User: How can a nanobody grip a surface where greasy side chains, exposed backbone and charges sit side by side? The target is a PRC-barrel domain-containing protein from a Halanaerobiaceae bacterium.

Target: MLPDDLIGKEVVDLLGKKLGLVKKENIIIEAGSGRVESIIINNDNNKYIIPCNGIRHIGSIVVLIDNAVNFRV

Starting nanobody: QVQLVESGGGLVQAGASLRLSCAASGSLELGDFSLEGWYRQAPGKQRELVAAIIDEDGSLNYADSVKGRFTISRDRAKNMVYLQMNSLKPEDTAVYYCNFLRIRGGSVNNSWGQGTQVTVSS

Expert: The site spans strands and loops, including the target's hydrophobic L14, L15, V62 and L64. All structures and outcomes here are model predictions, untested by experiment. Numbering is sequential along each chain, with no antibody scheme. Each mutant is built on, and compared with, the parent sequence, the best design so far.

User: What do D32Y, S59D and L101E do together? D32 in CDR1 rests on target I61, S59 in CDR2 hydrogen-bonds to target H57, and L101 in CDR3 lies against target G16.

Expert: The mutant underperforms badly in silico, with no reliable pose. A charge beside the hydrophobic loop may be costly, but no edit is isolated.

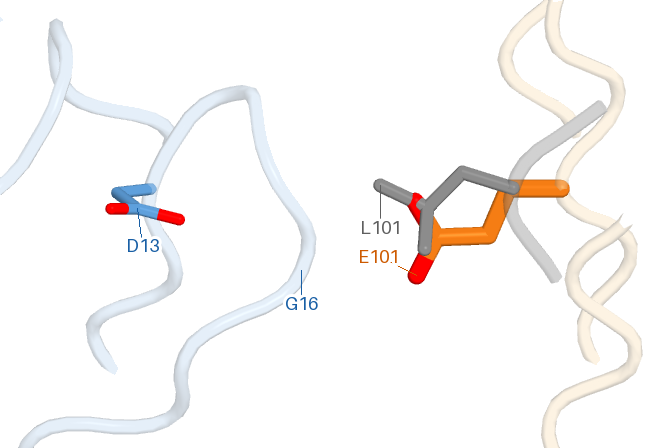
L101E near target D13 and G16, overlaid on the earlier pose, with the old side chain gray, the new orange and the target blue. Only one of the repeated predictions is pictured each time, with dashes for its possible hydrogen bonds; only those that persist from model to model count as bonds in the text.

User: And I54Q, L101D and N110T? I54 in CDR2 packs against target H57, L101 meets target G16, and N110 in CDR3 bonds to target L15's backbone.

Expert: In silico it underperforms by a wide margin and cannot be placed confidently. Two hydrophobic side chains turn polar, and either could matter.

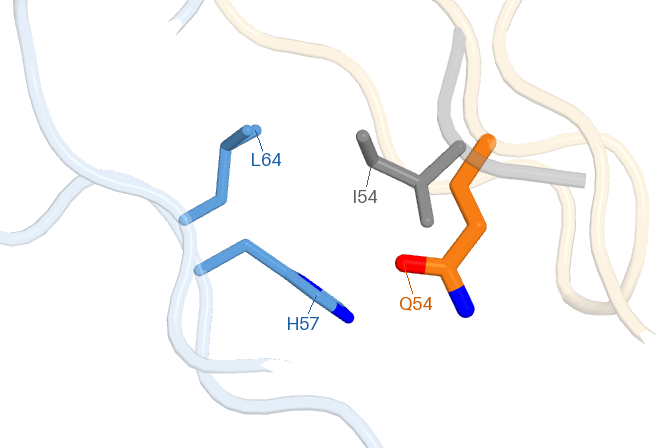
I54Q near target H57 and L64, overlaid on the earlier pose.

User: What about S59L alone, replacing the hydroxyl that bonds to target H57?

Expert: It underperforms heavily in silico. Leucine only grazes H57, and binder Y62 loses its backbone bond to target R56. Extra bulk may push CDR2 off this strand.

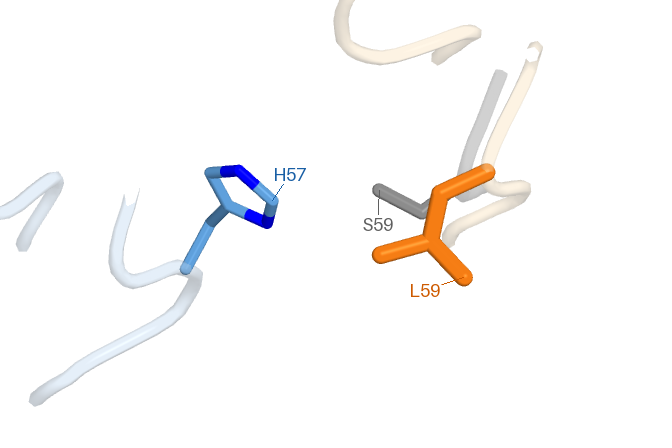
S59L beside target H57.

User: I103 in CDR3 packs against target V12. How does I103R fare?

Expert: This mutant falls far short of the parent sequence in silico. The nanobody docks differently, with arginine bonding to target G8's backbone and resting on target I61. Losing the hydrophobic contact may unsettle the original pose.

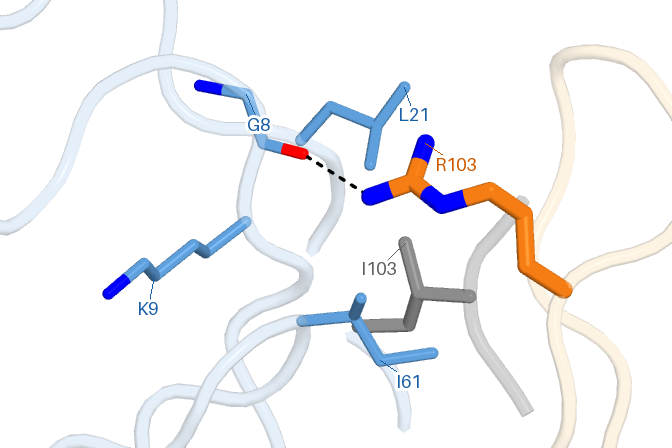
I103R near target G8, K9, L21 and I61, with the old binder overlaid on the new pose.

User: What if I54Q comes alone, changing the side chain against target H57?

Expert: It underperforms sharply in silico, and no trustworthy pose emerges. This edit suffices to disrupt the model, suggesting that the histidine ring needs a nonpolar neighbour.

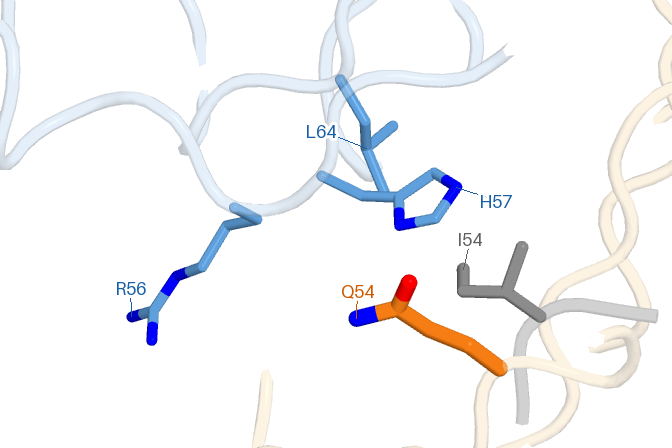
I54Q near target R56, H57 and L64.

User: How about S59H, L101K and N110I, at the contacts with target H57, G16 and L15 respectively?

Expert: The combination greatly underperforms in silico, leaving the docking uncertain. Added bulk, a new charge and the loss of an amide are all plausible causes.

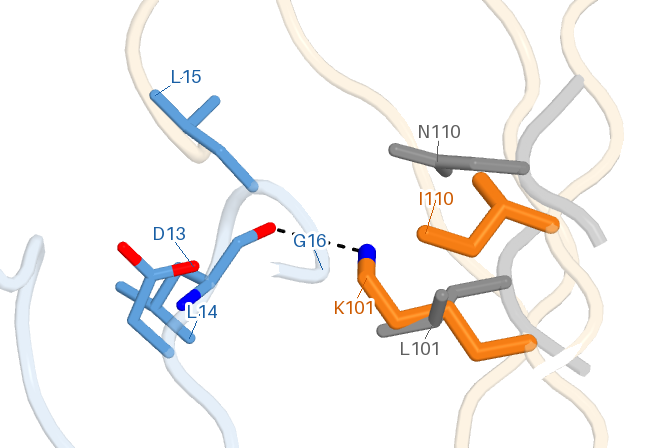
L101K and N110I near target D13, L14, L15 and G16.

User: E56 in CDR2 lies against target G59 and bonds to target S60's side chain and backbone. What does E56R do?

Expert: In silico, it severely underperforms. Arginine finds no lasting contact, and binder R47, S59 and Y62 lose their bonds to target N67, H57 and R56. The loop probably needs an acceptor, whereas arginine's side chain donates hydrogen bonds.

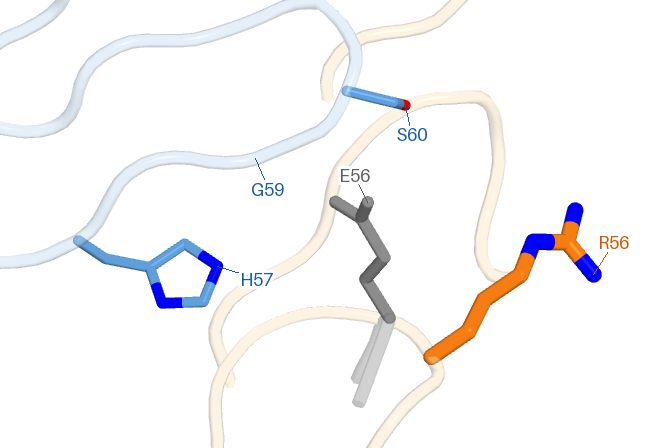
E56R near target H57, G59 and S60.

User: And F33V, I54P and G106K? F33 in CDR1 covers target V62 and L64, I54 meets target H57, and G106 in CDR3 makes a backbone bond to target K18.

Expert: They underperform by a long way in silico, with no dependable pose. Valine offers less surface and proline may distort CDR2, but the effects cannot be separated.

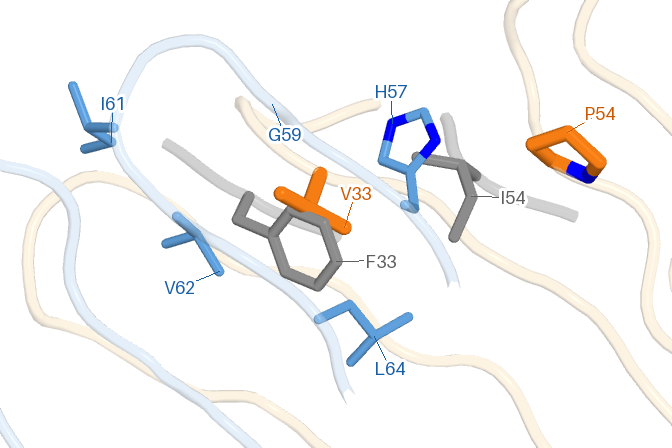
F33V and I54P near target H57, G59, I61, V62 and L64.

User: D57 in CDR2 only brushes target H57. What happens with D57Y?

Expert: The mutant underperforms markedly in silico. Tyrosine makes no stable contact, while binder E56 loses target G59 and the S60 backbone, and binder S59 loses H57. Aspartate may help shape the turn that positions them.

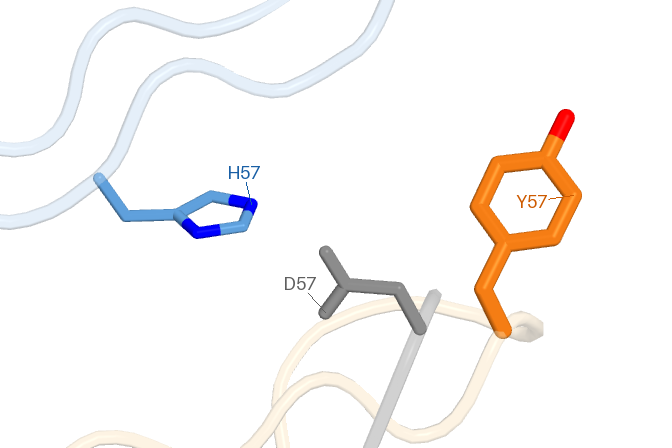
D57Y near target H57.

User: What about S59N, an amide replacing the hydroxyl bonded to target H57?

Expert: It substantially underperforms in silico. Like leucine, asparagine scarcely reaches H57, and binder Y62 loses its bond to target R56. Polarity alone seems insufficient, so size probably matters.

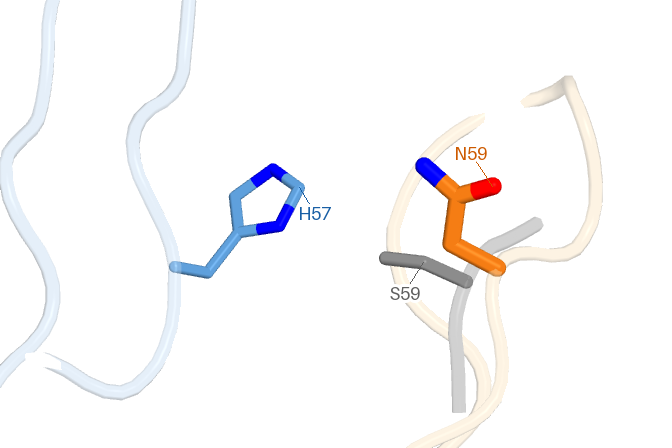
S59N beside target H57.

User: And L101M, at the contact with target G16?

Expert: This one outperforms in silico and becomes the parent sequence. Methionine keeps G16 and adds target L14, probably because its flexible, unbranched chain follows the loop better. The gain comes despite binder S59 losing its bond to target H57.

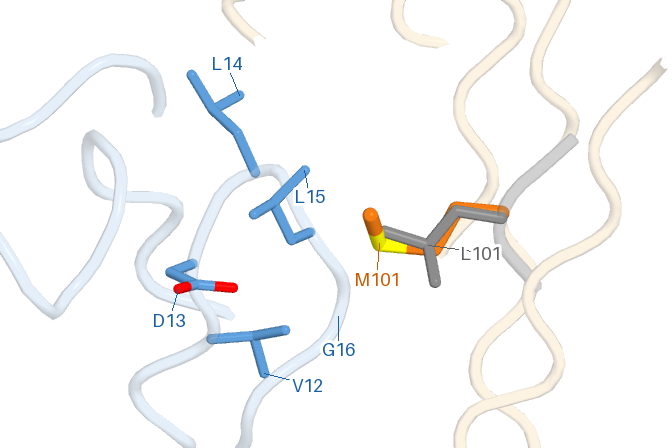
L101M beside target V12, D13, L14, L15 and G16.

User: How do M101L, G106Q and N110Q fare? M101 touches target L14 and G16, G106 bonds to target K18, and N110 to target L15's backbone.

Expert: Together they strongly underperform in silico. Leucine merely skims target D13 and G16. Q106 keeps the backbone bond, while Q110 packs against target L15 and bonds to L14's backbone instead. Undoing methionine probably contributes, though the glutamines may too.

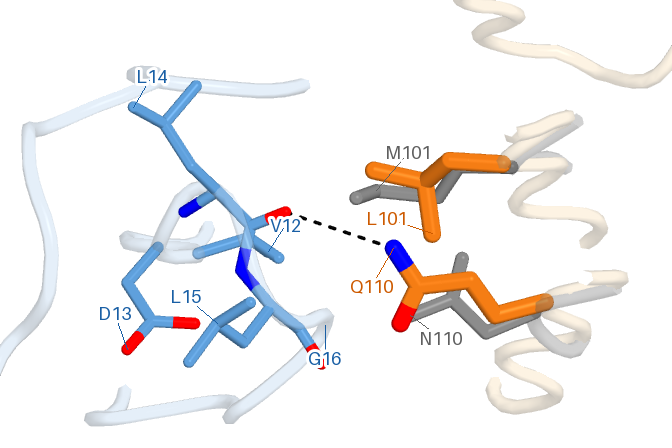
M101L and N110Q beside target V12, D13, L14, L15 and G16.

User: S107 in CDR3 has no persistent target contact. What does S107E do?

Expert: It roughly matches the parent sequence in silico and is not kept. Glutamate finds no steady partner either, which fits the lack of change.

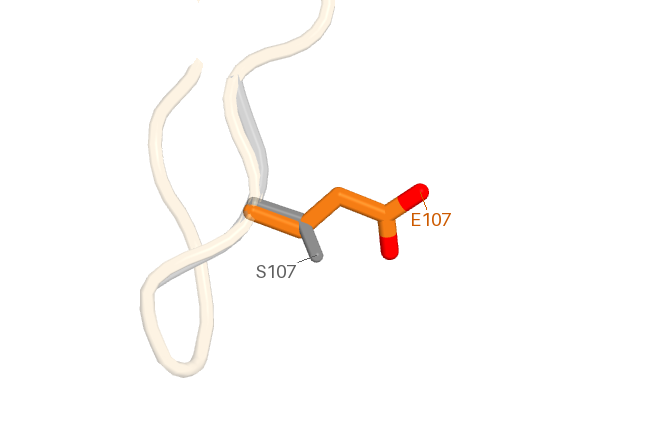
S107E, with no target residue close enough to draw.

User: What about L35M, E36L and I103R? In CDR1, L35 grazes target L64 and E36 has no steady contact, while I103 rests on target V12.

Expert: The mutant outperforms in silico, and all three edits carry forward. R103 forms a salt bridge with target E10 and packs against target I61, while the CDR1 contacts hardly change. Binder E56 and S59 gain bonds to target S60 and H57, and M101 reaches target L15. Binder Q46 and R47 lose bonds to target N67, and Q46 also to N70. Since I103R alone did poorly earlier, its value probably depends on M101 or the CDR1 edits.

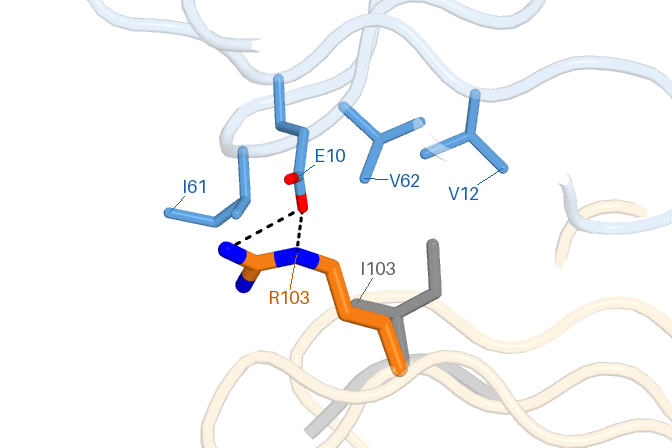
I103R near target E10, V12, I61 and V62.

User: And D32Q, E56S and G106D? D32 meets target I61, E56 holds target G59 and S60, and G106 bonds to target K18.

Expert: In silico this set underperforms considerably. Q32 and D106 keep their contacts, but S56 loses its hold and binder S59 loses target H57. Binder R47 and W112 regain target N67 and L15 without compensating. Serine's short reach is the likeliest cause, though it is not isolated.

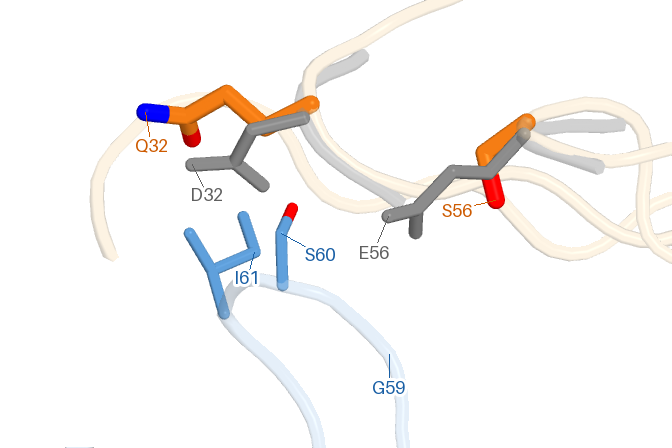
E56S and D32Q near target G59, S60 and I61.

User: N110 bonds to target L15's backbone. How does N110R compare?

Expert: It underperforms in silico. Arginine keeps the bond and packs against L15, but binder M101 loses target L14, L15 and G16. The longer side chain may crowd methionine out.

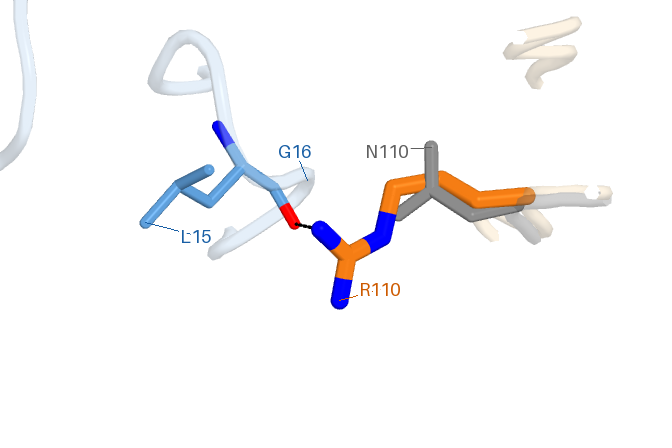
N110R beside target L15 and G16.

User: What about L30G, N61D and S107E? L30 in CDR1 has no steady contact, N61 in CDR2 brushes target R56, and S107 now grazes target K18.

Expert: This mutant outperforms in silico and becomes the parent sequence. D61 forms a salt bridge with target R56 and E107 with target K18, while G30 still has no steady contact. Charge pairing probably helps, but S107E was neutral on an earlier parent, and no single edit can claim the gain.

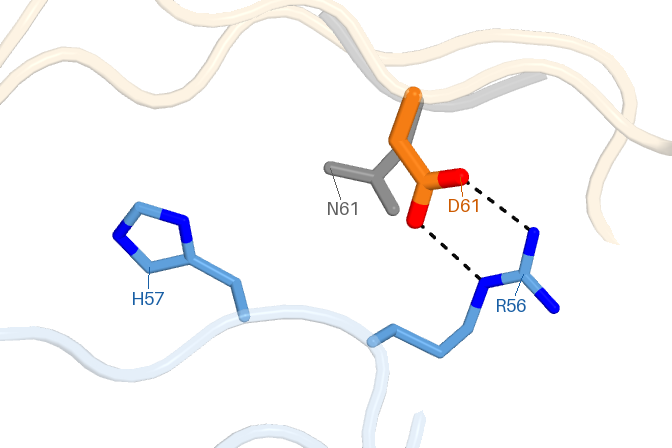
N61D beside target R56 and H57.

User: Which design is best overall?

Expert: That last one, carrying L30G, L35M, E36L, N61D, L101M, I103R and S107E. It far outperforms the start in silico, with a confidently predicted interface.

Its sequence: QVQLVESGGGLVQAGASLRLSCAASGSLEGGDFSMLGWYRQAPGKQRELVAAIIDEDGSLDYADSVKGRFTISRDRAKNMVYLQMNSLKPEDTAVYYCNFMRRRGGEVNNSWGQGTQVTVSS

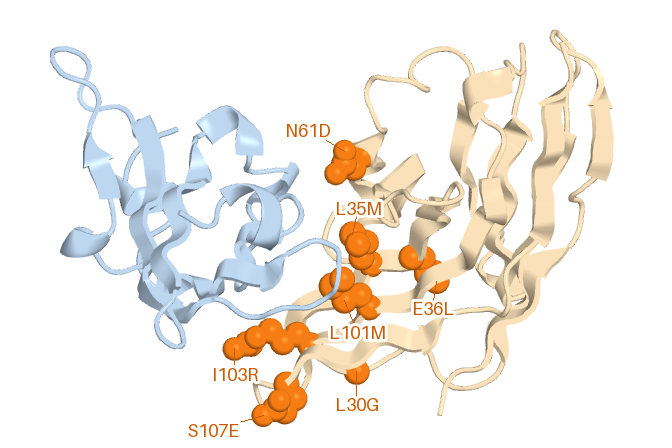
The final complex, with the target pale blue, the binder pale orange and changed side chains as orange spheres.

User: What does this target want from a binder?

Expert: The predictions favor hydrophobic cover for the target's L14–G16 loop, especially from methionine at binder 101, alongside Y39, L49, V108 and W112. Binder Y39 and N110 bond to that loop's backbone, while F33 and M35 pack against target L64.

In CDR2, they favor nonpolar I54 and small S59 against target H57, the acceptor E56 at target S60, and D57 in the turn. Around the edge, the best model pairs binder R103, D61 and E107 with target E10, R56 and K18, although these edits only helped in combinations.

They disfavor glutamine at binder 54, arginine at 56 or 110, tyrosine at 57 and larger residues at 59. Charges at 101 also look risky, though they appear only alongside other edits.